# Editing a minibinder against a NUDIX domain

The surface that the binder covered, on a NUDIX domain from Arachnia propionica, combined a glutamate-rich helix, a neighbouring loop carrying charged residues, proline and tryptophan, and a largely nonpolar patch beside two strands. The binder, 91 residues long, met it mainly with helices 2 and 5.

Target sequence: MTQTSPARKAVRALLVNGRDELLLIHWEDPLDGHEILEPPGGAVEPDESLEAALLRETAEETGWDIQLCGTPRPHFRKTTWADQTYEGTEWFCLARPLTAGQQTLETYERPWFRGVEWVPIDHLHVSQIPLEPPHLVSVLKDVMGQSPESTGGSLS

Starting binder: MDFDALLERLGFEDEEDHIAALEVFLALAKGEADEARRIYNEHFRRRGRPPRVSDEELRELAREFKRGLYRPFMQFAERLIRKIRRARRRR

All structures, and all verdicts on whether binding rose, fell or held, came from computation rather than measurement. Each step edited the baseline, the best design up to that point.

## Step 1: E23R, L26I and R89M

Given E23R, L26I and R89M, the binder was predicted to bind far worse. In helix 2, E23 and L26 had rested against target P111, and L26 also against P30. In helix 5, R89 had formed a salt bridge with target E60, which methionine cannot do. The variant could not be placed reliably, so its contacts were unknown, and the baseline stood.

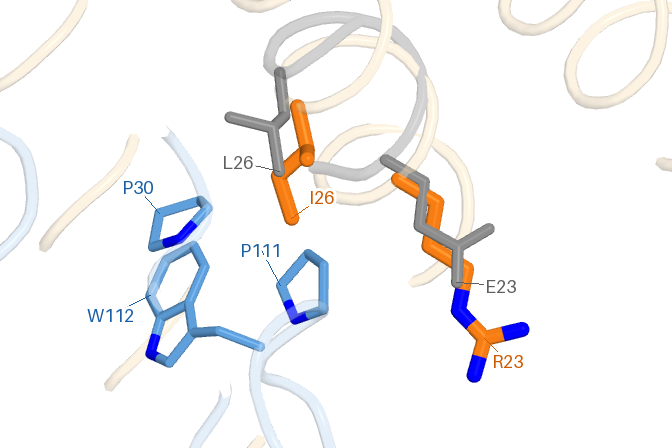
L26I and E23R on the baseline pose near target P30, P111 and W112, with old side chains gray, new ones orange and target residues blue. In every panel, a dashed line is a polar contact in that particular model; a bond that most other predictions lack is treated as absent in the text.

## Step 2: I19Y, L22G and L26R

With I19Y, L22G and L26R, predicted affinity fell sharply. In helix 2, I19 had lain against target T107 and E109, L22 against P111, and L26 against both P30 and P111. No dependable pose emerged. Proline rings offer nonpolar surface, which glycine probably left uncovered and charged arginine suited poorly.

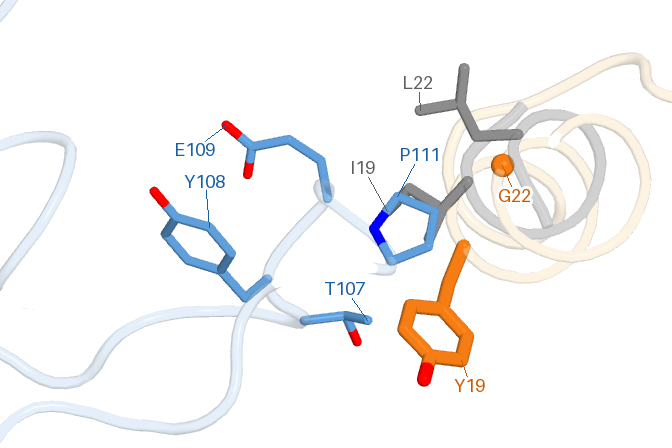
I19Y and L22G on the baseline pose near target T107, E109 and P111.

## Step 3: L22F, I81V and R88K

Honestly, the L22F, I81V and R88K mutant looked like a large setback in the predictions, with no trustworthy pose. L22 had contacted target P111. In helix 5, I81 had leaned on target E109 and R110, while R88 paired with E106 and E109 and hydrogen-bonded to the T107 backbone. Each edit kept the general chemistry, so size and shape may have mattered.

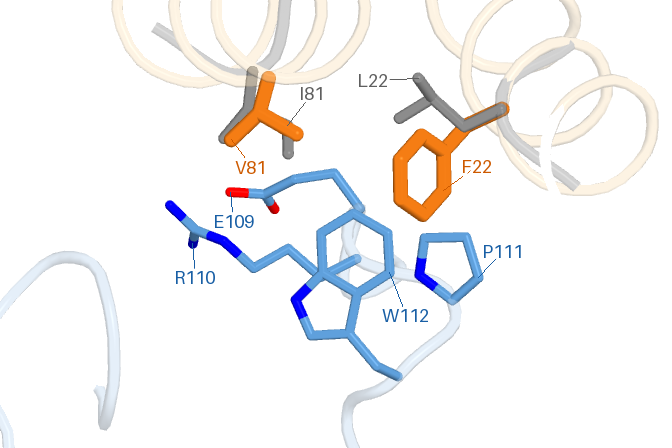
I81V and L22F on the baseline pose near target E109, R110 and P111.

## Step 4: M1V and R82Y

The M1V and R82Y variant's modelled engagement with the target intensified. Position 1, in a loop, made no lasting contact either way. R82, in helix 5, had sat close to the like-charged target R8, whereas Y82 just grazed target E45. Binder R85 gained packing against target E109, while R71 lost its packing with target Q84, and M74 with target A82.

Relief of charge repulsion was a plausible cause, although neither edit was tested alone. This variant became the baseline.

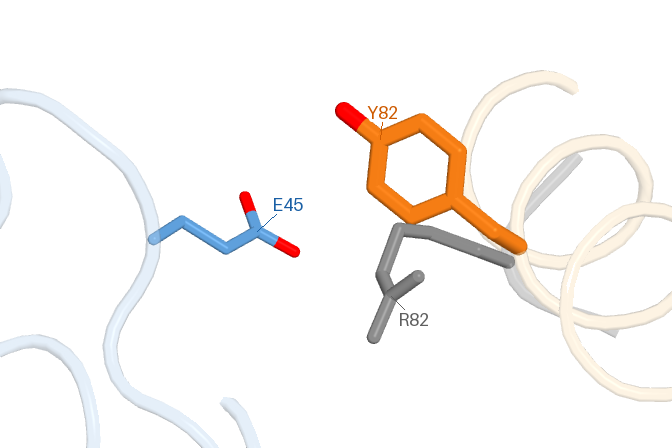
R82Y beside target E45.

## Step 5: Y70W and R71F

Given Y70W and R71F in helix 5, the binder was expected to bind much worse. Y70 had touched target P30, L31 and A82, and W70 traded A82 for P111 and W112. F71 settled against target Q84, which R71 had only brushed. The pose shifted, and binder I19 left target T107 and E109 for Y108. The larger aromatic surface may have made its new contacts by displacing the binder.

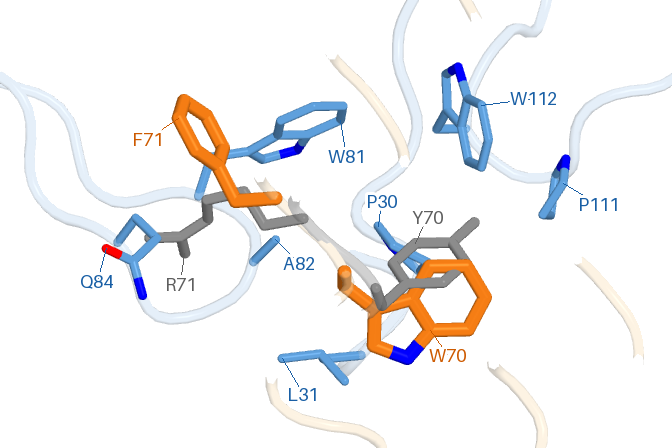
Y70W and R71F near target P30, L31, Q84 and W112, with the old binder laid onto the new pose.

## Step 6: R71G, Q75A and K83E

With R71G, Q75A and K83E, computed affinity dropped steeply, and the binder's placement became uncertain. Of these helix 5 residues, R71 had only skimmed target Q84, and Q75 and K83 had made no persistent contact. The contacts did not explain the result.

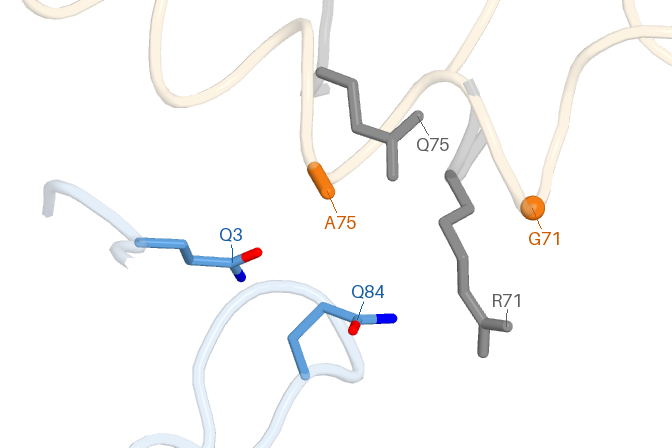
R71G and Q75A on the baseline pose near target Q3 and Q84.

## Step 7: Y70I and R88S

The Y70I and R88S mutant looked like a move backward in the modelling. I70 kept target P30 and L31 but lost A82, which binder M74 picked up. S88 kept none of arginine's contacts with target E106, T107 and E109, and binder R85 lost its links to target E57 and Y108. A short, neutral serine may have loosened this charged region, though isoleucine could have contributed too.

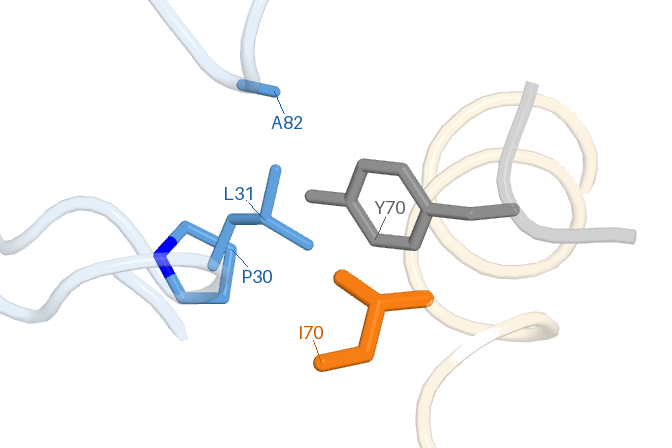
Y70I beside target P30, L31 and A82.

## Step 8: R88L and R91Q

The R88L and R91Q variant's predicted engagement faded badly, leaving no credible pose. R88 had formed salt bridges with target E106 and E109, and R91, at the binder's tail, with E106. Neutralizing both probably removed attraction to this acidic loop.

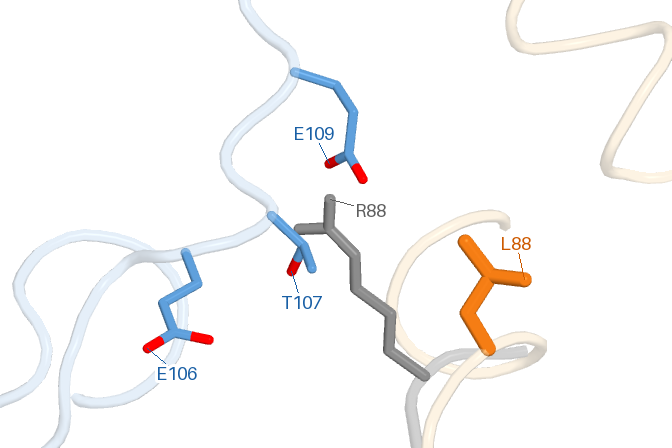
R88L near target E106, T107 and E109.

## Step 9: I81P and R85M

Given I81P and R85M, the binder was predicted to bind far worse, and its position could not be settled. R85 had reached from helix 5 to pair with target E57, E60 and E109 and to hydrogen-bond with Y108. Methionine offers length without charge. Proline, replacing the isoleucine against target E109 and R110, may also have distorted the helix.

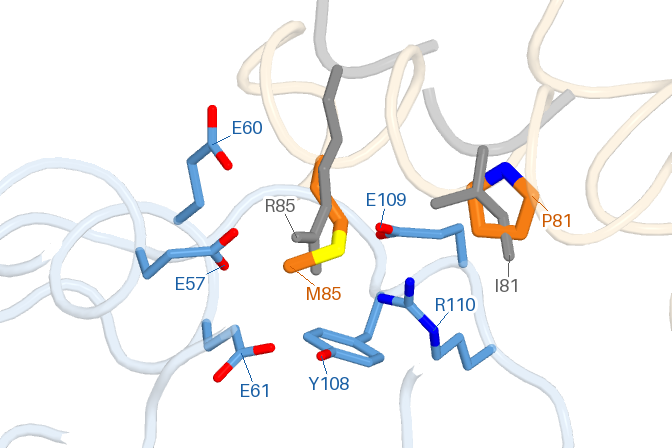
R85M and I81P on the baseline pose near target E57, E60, E109 and R110.

## Step 10: R85E and R89Q

With R85E and R89Q, modelled affinity fell a long way, and no reliable complex formed. E85 would have brought negative charge among the target glutamates that R85 had paired with, probably causing repulsion. Q89 removed a like charge near target R56, but also the means of forming salt bridges with E45 and E60.

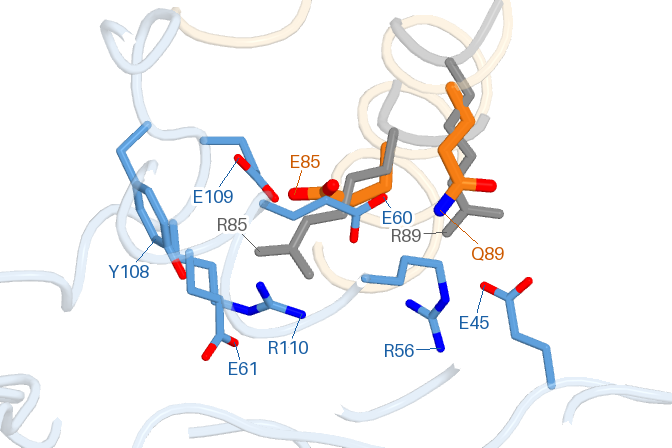
R85E and R89Q on the baseline pose near target E45, R56, E60 and E109.

## Step 11: L22R, I81N and R85N

The L22R, I81N and R85N mutant looked like a major predicted loss, with its pose unresolved. Polar side chains replaced L22 at target P111 and I81 at target E109 and R110. Asparagine also lacked the reach and charge that R85 had offered the target's glutamates. Both packing and charge pairing probably suffered.

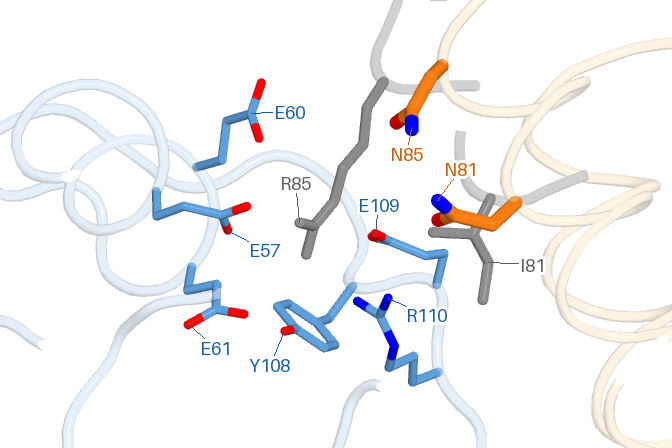
R85N and I81N on the baseline pose near target E57, E60, E109 and R110.

## Step 12: E78W and R88A

The E78W and R88A variant's computed engagement weakened greatly, with no convincing placement. E78, in helix 5, had paired with target R110, and R88 with target E106 and E109. Neither replacement could form a salt bridge, so the binder probably lost its hold on both kinds of charge in that loop.

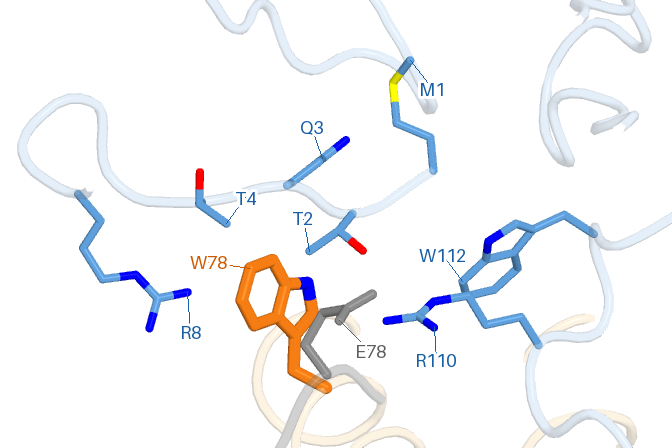
E78W on the baseline pose near target R8, R110 and W112.

## Step 13: E78R and I81M

Given E78R and I81M, the binder was expected to bind much worse, and its pose was uncertain. Reversing the charge at 78 likely turned attraction to target R110 into repulsion. Methionine kept position 81 nonpolar but was more flexible than the isoleucine that had fitted against target E109 and R110.

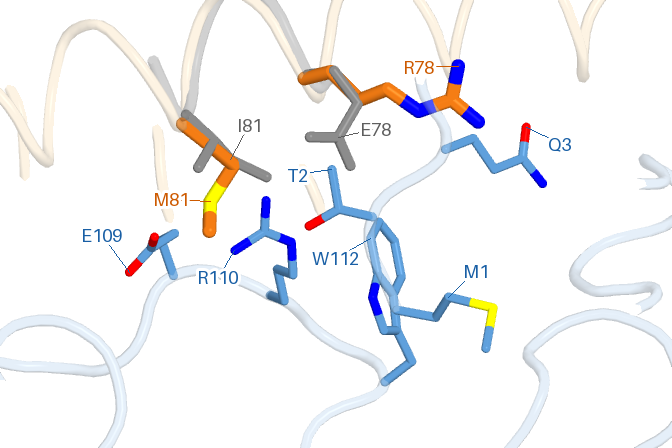
E78R and I81M on the baseline pose near target E109, R110 and W112.

## Step 14: Y70E and R85K

With Y70E and R85K, predicted affinity plunged, and no firm pose remained. Glutamate would have put a charge against the nonpolar target P30, L31 and A82. Lysine kept the charge at 85 but lacked arginine's broad guanidinium group, which can engage several carboxylates at once. Either edit could have been responsible.

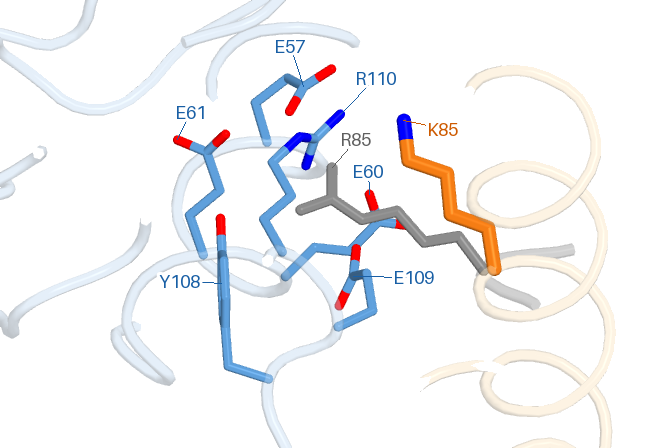
R85K on the baseline pose near target E57, E60 and E109.

## Step 15: Y70L, R71G and R90A

Honestly, the Y70L, R71G and R90A mutant looked like an improvement in the predictions. L70 kept target L31 and A82 while giving up P30. G71, like R71, hardly reached target Q84, and position 90 made no lasting contact before or after. Binder M74 regained target A82, and Y82 settled against target E45, although R88 lost target E106 and T107.

Leucine may have fitted the nonpolar patch more comfortably than tyrosine, but no edit was isolated. R71G had also appeared in step 6, so its companions evidently mattered. This variant became the baseline.

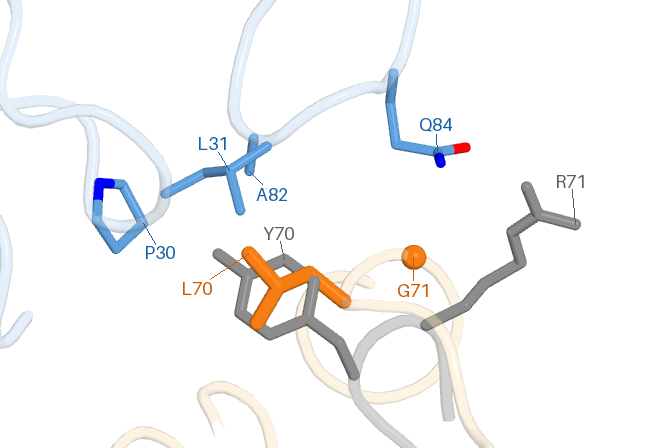
Y70L and R71G near target P30, L31, A82 and Q84.

## Step 16: L70N and R86K

The L70N and R86K variant's modelled engagement faded severely, and it could not be positioned reliably. Asparagine is close to leucine in size but polar, probably a poor match for target L31 and A82. Lysine kept the charge with which R86, in helix 5, had paired with target E45, though perhaps not the geometry.

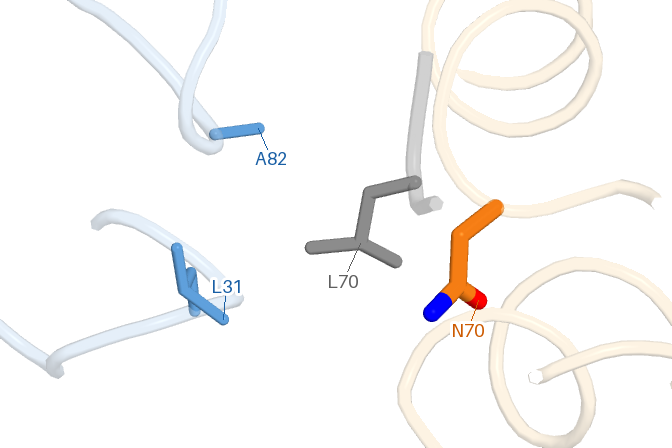
L70N on the baseline pose near target L31 and A82.

## Step 17: I84R, R85E and R86Y

Given I84R, R85E and R86Y, the binder was predicted to bind far worse, without a dependable pose. I84 had only grazed target E109, R85 had paired with target E57, E60 and E109, and R86 with E45. Reversing the charge at 85 and removing it at 86 probably cost more than a neighbouring arginine could restore.

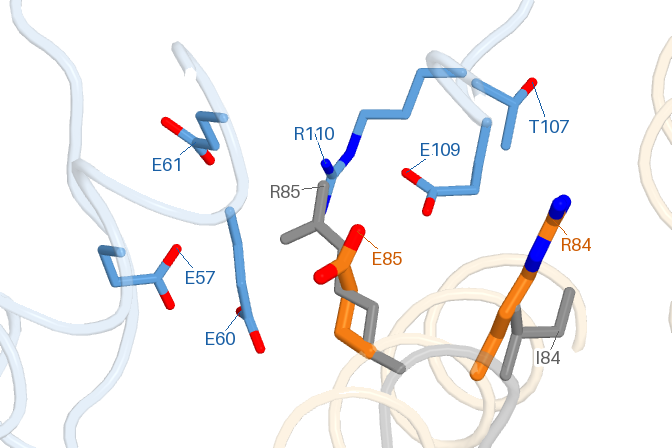
R85E and I84R on the baseline pose near target E57, E60 and E109.

## What this target wants from a binder

The best design came from step 15 and carried M1V, Y70L, R71G, R82Y and R90A. It was predicted to bind far better than the start, with a confidently modelled interface.

Final binder: VDFDALLERLGFEDEEDHIAALEVFLALAKGEADEARRIYNEHFRRRGRPPRVSDEELRELAREFKRGLLGPFMQFAERLIYKIRRARRAR

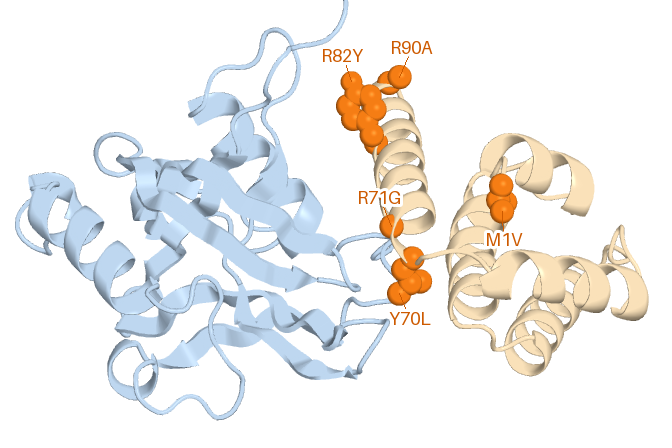
The final complex, with the target pale blue, the binder pale orange and side chains that differ from the start as orange spheres.

Because edits always came in groups, preferences at single positions remained inferences. The predictions favored arginine facing the target's glutamates: binder R85 at E57, E60 and E109, supported by R86 at E45, R88 at E109 and R89 at E45 and E60. Every variant that replaced R85 or R88 fared worse, even with lysine. Opposite the target's own arginines, they favored acidic E78 at R110 and neutral Y82 in place of a positive charge near R8.

They also favored medium-sized nonpolar side chains: binder I19 at target T107 and E109, L22 and L26 at P111, L70 at L31 and A82, M74 at P30, A82 and W112, and I81 at E109 and R110. The changes to avoid, by these predictions, were charge reversals at 78 or 85, polar replacements at 22, 26, 70 or 81, proline within helix 5, and bulky aromatics at 70 and 71 together.